Q: The target is 5-hydroxyisourate hydrolase, with this sequence: MNTLSSHVLDTTAGAPASGIAITLTSPNGKRYEGETDEDGRCKTWGVERLAAGTYSLRFHCEEYLLFHHGKSFYPFVDIHFILEEDGGHYHVPLLISPFGFSSYRGS

The starting binder is a nanobody, numbered sequentially along its chain: DVQLVESGGGLVQPGGSLRLSCAASESISSFNRIAWYRQGPGEQRELVAVIFKSGKTNYADSVKGRFTISRDNAKNMVYLLMSNLRPEDTAVYYCNRNILGPWGQGTQVTVSS

A model of the two together, with the target as the first chain:
Amino acid sequence: MNTLSSHVLDTTAGAPASGIAITLTSPNGKRYEGETDEDGRCKTWGVERLAAGTYSLRFHCEEYLLFHHGKSFYPFVDIHFILEEDGGHYHVPLLISPFGFSSYRGS
Amino acid sequence: DVQLVESGGGLVQPGGSLRLSCAASESISSFNRIAWYRQGPGEQRELVAVIFKSGKTNYADSVKGRFTISRDNAKNMVYLLMSNLRPEDTAVYYCNRNILGPWGQGTQVTVSS
């Protein structure tokens, strides 16, 4: 069984990006909601375990970027990734700025 | 399924003050954040102030030093104290946990001489 976390960092501010809503979409299309906390982290999705398959996270970052930086090239950012059978814990962070982003598999 | 209901709006002169209230249908102590938004005539809704579970706050530049957001977990209330109001603060004000909704009806604030 797999678990999932994310962390959003604001690379323009050099700080965690708090209060960003995130939609987790499972392989069968079911959606779960998360939100970054004060430290920019999201560890809970309203589901305790995740089966293998292709998932996506939609980071609803536009409001954050407009509020903190006055501009955003992105209406949202979608990251697709694959969970393996019994892969354990996956960490899928997002580094954001008004005109750029990066994501990777963290640890 | 949390209901958030805004109140406390009204007509006020420039330089005046109002306190907006946001009443929650269930405990707010577990909410990561609660925020006030506003939407002026012909404008998009904008984030005005946010308060986190820890009590930390952030404000839009246009309202810093004039508006204060606060929360009362015992009463399940969030407040926006608005002082030194300007005509450009005229808007419908909304409170919400996050942008995914649902949105309430809001409360109208009109600043006019």

A: Every structure and binding outcome here is a computed prediction, not a measurement.

Q: In the binder, R33 in CDR1 lies against target G19 and E35 and forms a salt bridge with E63. In CDR2, F52 rests on target S18 and E38, and N58 on F67. With R33H/F52S/N58S, does the predicted hold change?

A: Yes, it loses much of its hold, and no reliable pose emerges. Removing a positive charge and an aromatic ring probably strips away too much, though no single edit can be blamed. The starting design remains the incumbent.

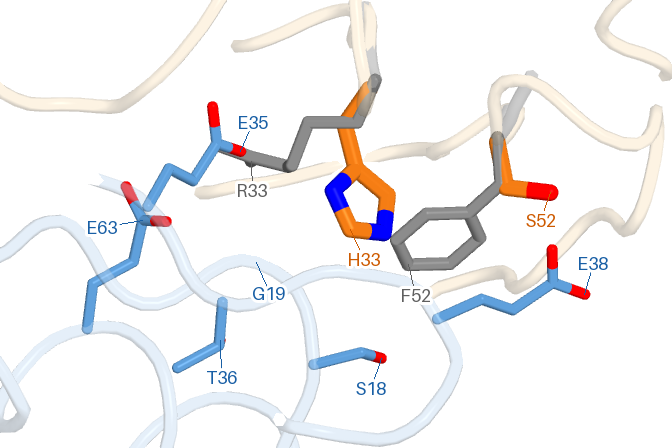
R33H and F52S overlaid on the earlier pose near target S18, E35, E38 and E63, with old side chains gray, new ones orange and target residues blue. Each close-up shows one of several predicted models, with close polar atoms joined by dashes; the discussion ignores those that don't recur across predictions.

Q: R33H/K56Y replaces that same arginine along with a CDR2 lysine that only grazes target E38. What is the predicted consequence?

A: Decline. It is steep, and the mutant cannot be placed with confidence. Histidine is mostly neutral, so two positive charges disappear beside an acidic surface, a plausible cause.

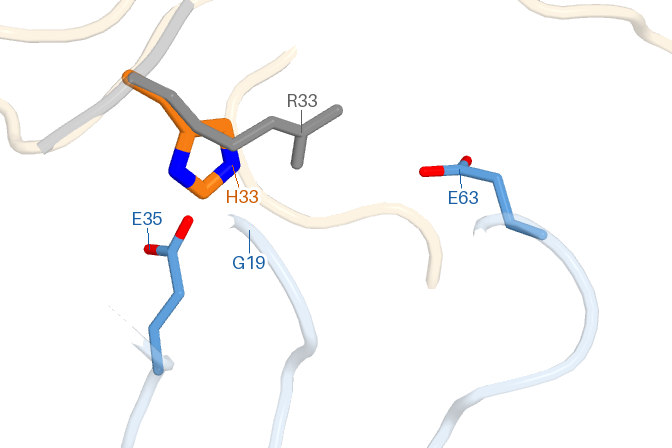
R33H overlaid on the earlier pose, with target G19, E35 and E63.

Q: Binder N32, in CDR1, hydrogen-bonds to target E35 and the T36 backbone and leans on D37, while Y59 just brushes target F67. Would N32F/R33M/Y59I bind differently from the incumbent?

A: Yes, far more weakly by prediction, with no dependable pose. Phenylalanine and methionine cannot reproduce the old hydrogen bonds and salt bridge, which may explain it.

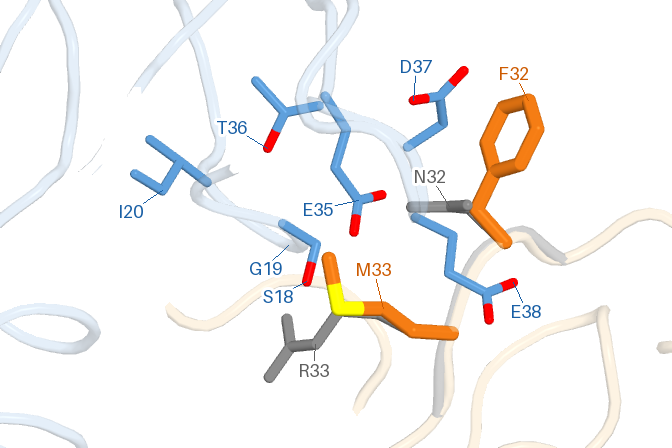
N32F and R33M overlaid on the earlier pose, near target G19, E35, T36 and D37.

Q: Would F52W/K56R, changing the ring on target S18 and E38 and the lysine grazing E38, tighten or loosen the grip?

A: Tighten it, the prediction says. W52 keeps both contacts and also covers target G19, while R56 settles against E38. A broader ring and a longer cationic side chain seem to suit this patch, though either could be responsible. This mutant becomes the incumbent.

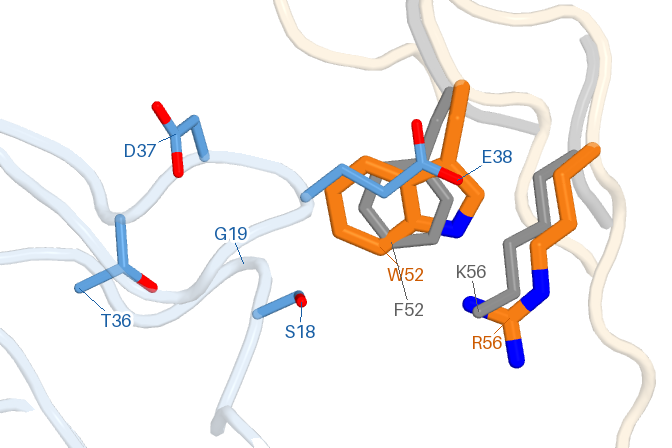
F52W and K56R beside target S18, G19 and E38.

Q: Binder W52 now covers target S18, G19 and E38, and L100 in CDR3 sits on target A21, E33 and H60. If we swap in W52Q/L100R, does the hold change?

A: Yes, the modelled hold drops sharply, leaving no trustworthy pose. Two hydrophobic contacts give way to flexible polar side chains, which probably cover these surfaces poorly.

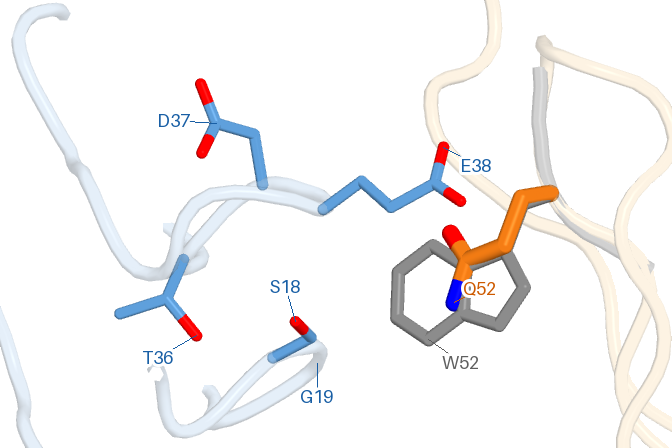
W52Q overlaid on the earlier pose, near target S18, G19 and E38.

Q: In the incumbent, binder R33 touches target G19 and pairs with both E35 and E63. What verdict describes the expected effect of R33K?

A: Improvement. K33 keeps G19 and the E35 salt bridge but gives up E63, and binder N32 stops packing against target E35 and D37. Lost contacts don't explain a gain, but the bridge to E63 is evidently dispensable. R33K is carried forward.

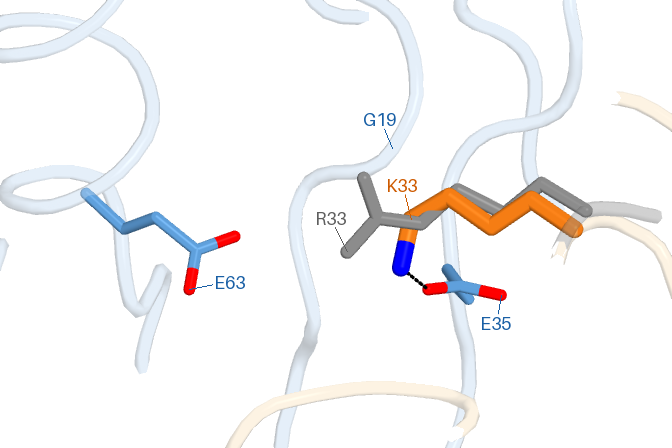
R33K with target G19, E35 and E63.

Q: Binder S54, in CDR2, hydrogen-bonds to target E38, and L100 still lies on A21, E33 and H60. Would S54N/L100F bind any differently?

A: Yes, it is predicted to bind more weakly. F100 adds target I22, and binder V50 and I99 gain contacts with F67 and A21. However, N54 hardly reaches E38, W52 loses its contact there, and R56 loses a salt bridge to it. The extra packing apparently cannot make up for letting go of that glutamate.

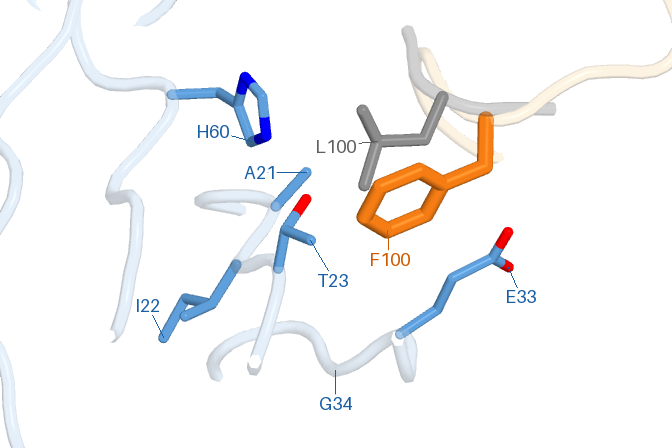
L100F among target A21, I22, E33 and H60.

Q: N32I replaces the asparagine bonded to target E35 and the T36 backbone. Tighter or looser?

A: Looser, in the model. I32 rests against E35 and D37, but its side chain cannot hydrogen-bond, and binder A60 also slips off target F67. In this setting, packing seems a poor trade for those bonds.

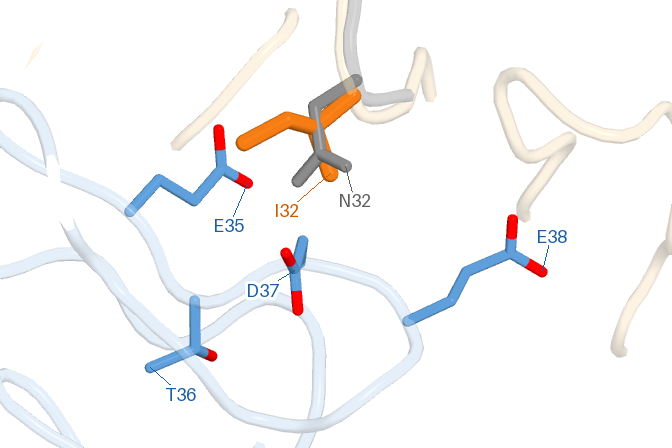
N32I beside target E35, T36 and D37.

Q: N58S/L100Q alters the binder's contact with target F67 and its leucine on A21, E33 and H60. Does it hold on differently?

A: Yes, the computed hold is much poorer, and the pose is uncertain. Serine may be too short to reach F67, and glutamine too polar to stand in for leucine.

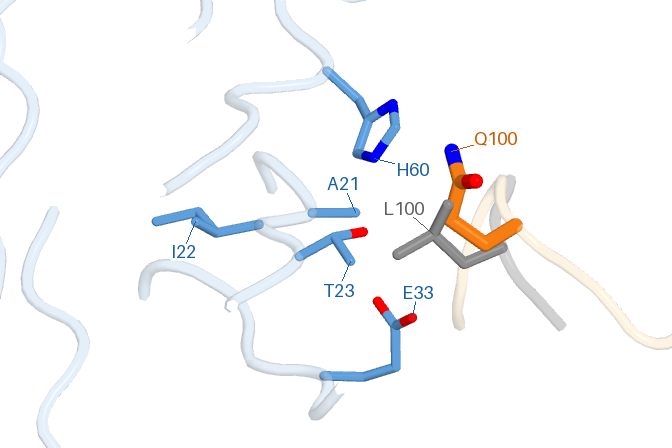
L100Q near target A21, E33 and H60.

Q: Binder K33 touches target G19 and pairs with E35, while S54 bonds to E38. Can you sum up the prediction for K33Y/S54D?

A: Decline. The drop is large, with no convincing pose. Tyrosine cannot form the salt bridge, and aspartate brings a negative charge toward E38, so both edits plausibly work against this acidic surface. The R33K mutant remains the incumbent.

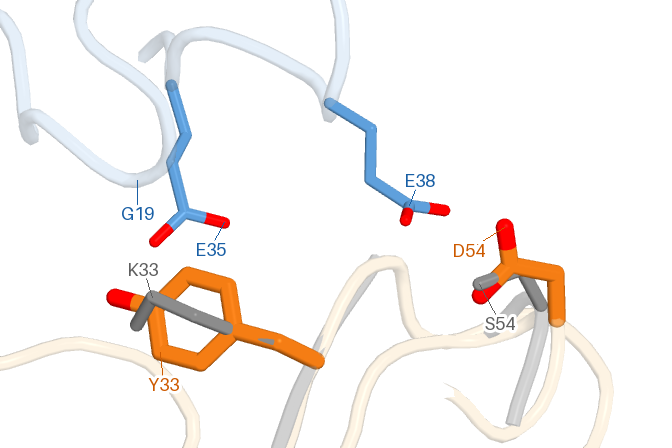
K33Y and S54D overlaid on the earlier pose, with target G19, E35 and E38.

Q: Binder R97, in CDR3, only skims target E35. Would R97Y/L100I, which also reshapes the leucine on A21, E33 and H60, change binding?

A: Yes, predicted binding is far weaker. Y97 still skims E35 and I100 keeps the leucine's partners, but binder N32 loses its bond to E35 and I99 leaves target H60. The lost charge or isoleucine's earlier branching may unsettle these neighbors.

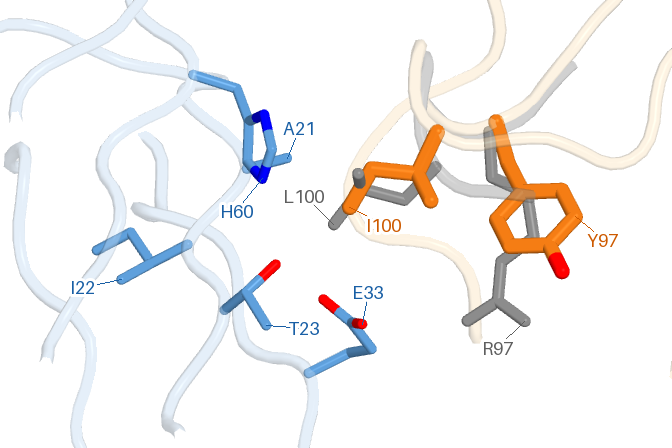
L100I and R97Y, with target A21, E33 and H60.

Q: Would R97K/L100Y, at those same two positions, tighten or loosen the grip?

A: Loosen it greatly, according to the prediction, and no pose is secure. Lysine preserves the charge, so tyrosine's bulk is a suspect, although arginine's particular shape could matter too.

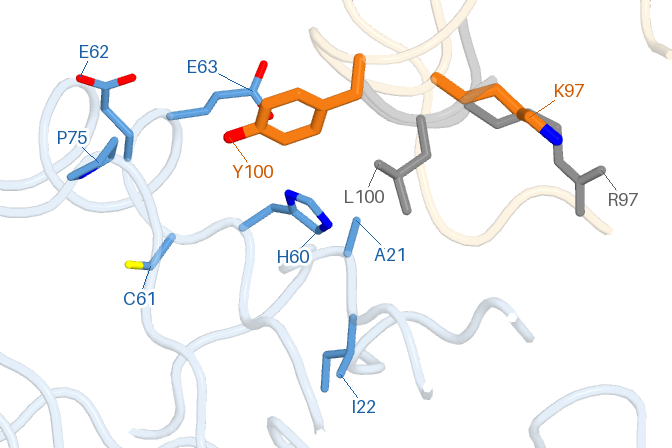
L100Y and R97K, with target A21, I22, H60 and E63.

Q: N32S/L100W changes the binder's link to target E35 and T36 and its contact with A21, E33 and H60. Is the hold any different?

A: Yes, it is expected to lose a great deal of hold. S32 scarcely meets E35, W100 misses H60, and binder K33 comes off target G19, although I99 gains A21. Serine looks too short to make both of asparagine's bonds, and tryptophan may fit the leucine's site badly.

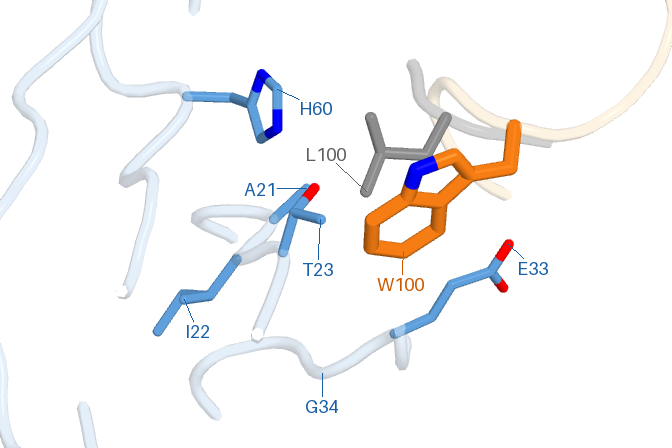
L100W near target A21, E33 and H60.

Q: N32T alone replaces the asparagine bonded to target E35 and T36. A verdict on the predicted result?

A: Decline. It is a large one. T32 merely rests on target D37, both hydrogen bonds vanish, and binder L100 loses target E33. Polarity alone seems insufficient without asparagine's reach and geometry.

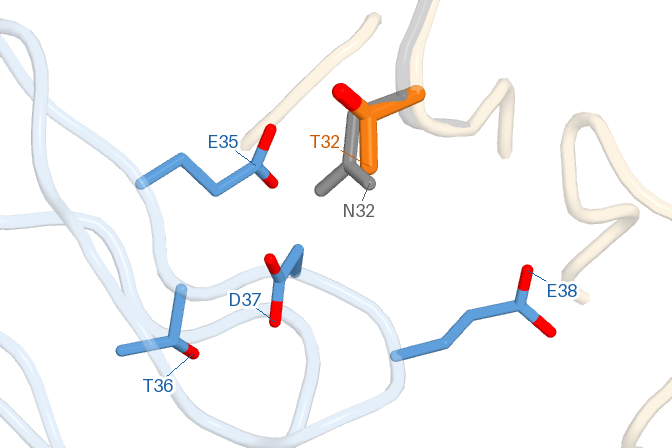
N32T with target E35, T36 and D37.

Q: N32S/K33R/Y59W changes that asparagine, the lysine on target G19 and E35, and the tyrosine brushing F67. Would it bind differently from the incumbent?

A: Yes, much more weakly in the model. S32 bonds to E35 but not T36, R33 regains E63, W59 still only brushes F67, and binder A60 loses F67. The missing backbone bond may contribute, and the result fits the earlier preference for lysine at binder position 33.

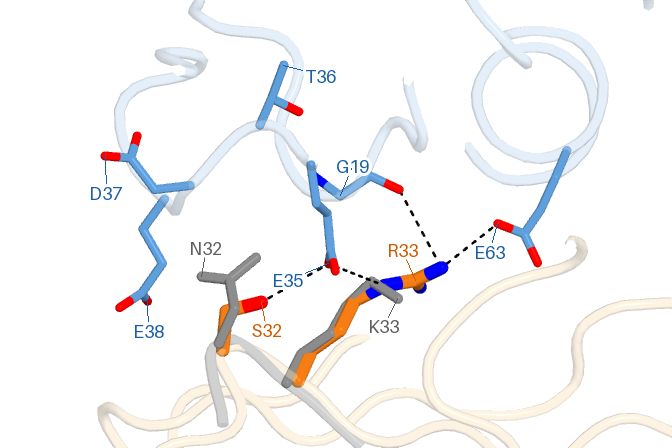
K33R and N32S near target G19, E35, T36 and E63.

Q: In CDR2, T57 has no lasting contact with the target, and N58 rests on target F67. Would T57L/N58E tighten or loosen the grip?

A: Tighten it, by prediction. L57 still makes no lasting contact, and E58 stays on F67, so the contacts offer little explanation. Glutamate's extra length might suit the area around target F67 and H68, or leucine might steady the binder. This is the new incumbent.

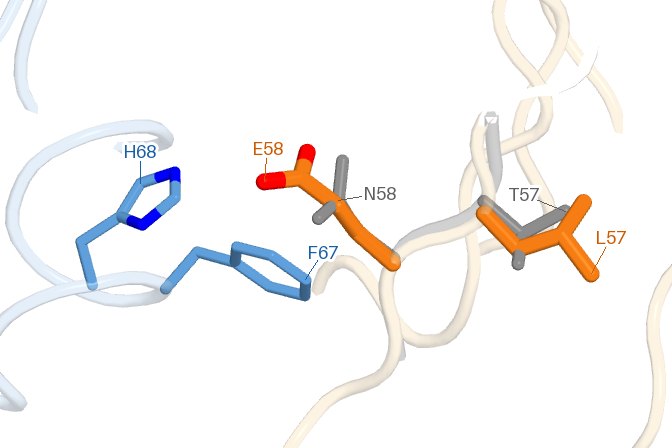
N58E and T57L, with target F67 and H68.

Q: Binder N32 still bonds to target E35 and T36, W52 covers S18, G19 and E38, and G101 in CDR3 makes no consistent contact. With N32I/W52F/G101A, does the hold change?

A: Yes, it is predicted to hold on better. I32 lies across E35, T36 and D37, F52 keeps S18 and E38, and A101 stays clear of the target. Binder K33 gains a hydrogen bond to the G19 backbone, the S54 backbone bonds to E38, and V50 meets F67.

N32I was unfavorable on its own earlier, so its effect may depend on its surroundings, or the other edits may outweigh it. Perhaps the smaller ring lets the loops settle closer, or alanine stiffens CDR3. All three edits are kept.

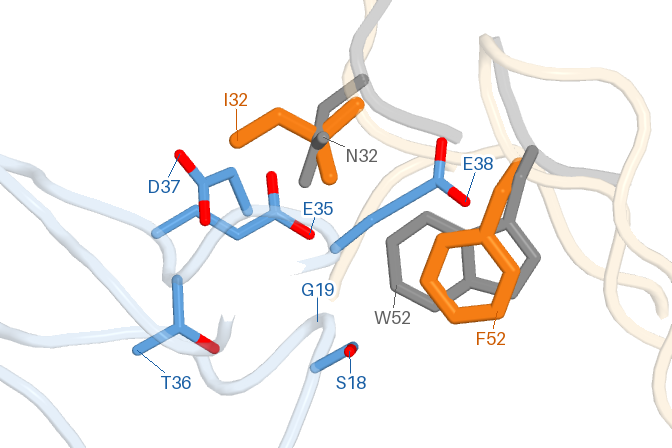
W52F and N32I near target S18, G19, E35, T36, D37 and E38.

Q: Which design comes out best overall?

A: That last mutant, which is predicted to bind far better than the start and has a confidently modelled interface. It carries N32I/R33K/K56R/T57L/N58E/G101A, with position 52 back at phenylalanine.

Its sequence is: DVQLVESGGGLVQPGGSLRLSCAASESISSFIKIAWYRQGPGEQRELVAVIFKSGRLEYADSVKGRFTISRDNAKNMVYLLMSNLRPEDTAVYYCNRNILAPWGQGTQVTVSS

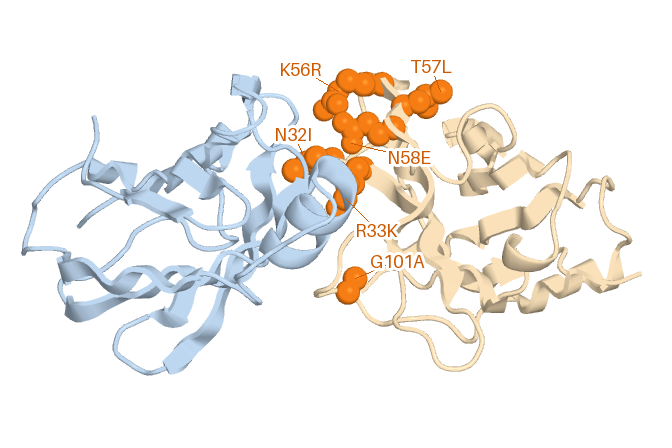
The final complex, with the target pale blue, the binder pale orange and side chains that differ from the start as orange spheres.

Q: What does this target want from a binder?

A: The predictions favor positive charges and hydrogen-bond donors facing its acidic residues. Binder K33 pairs with target E35, R56 with E38, and R97 with E33, while S54, N98 and Y37 hydrogen-bond to E38, E35 and E63 respectively. At binder position 33, lysine does better than arginine.

They also favor well-fitted packing: an aromatic ring at binder position 52 over target S18 and E38, leucine at 100 on A21, E33 and H60, and I99 against H60. Binder L47, V50, E58 and A60 gather around target F67, with E58 also bonding to H68. Binder position 32 appears to need either asparagine's two hydrogen bonds or, in the final setting, isoleucine's packing.

The predictions argue against serine or threonine at binder position 32, an uncharged residue at 33, a polar replacement for the ring at 52, and giving up S54, R97 or L100. Apart from N32T, those warnings rest on mutants with several edits, so they are less certain for any one position.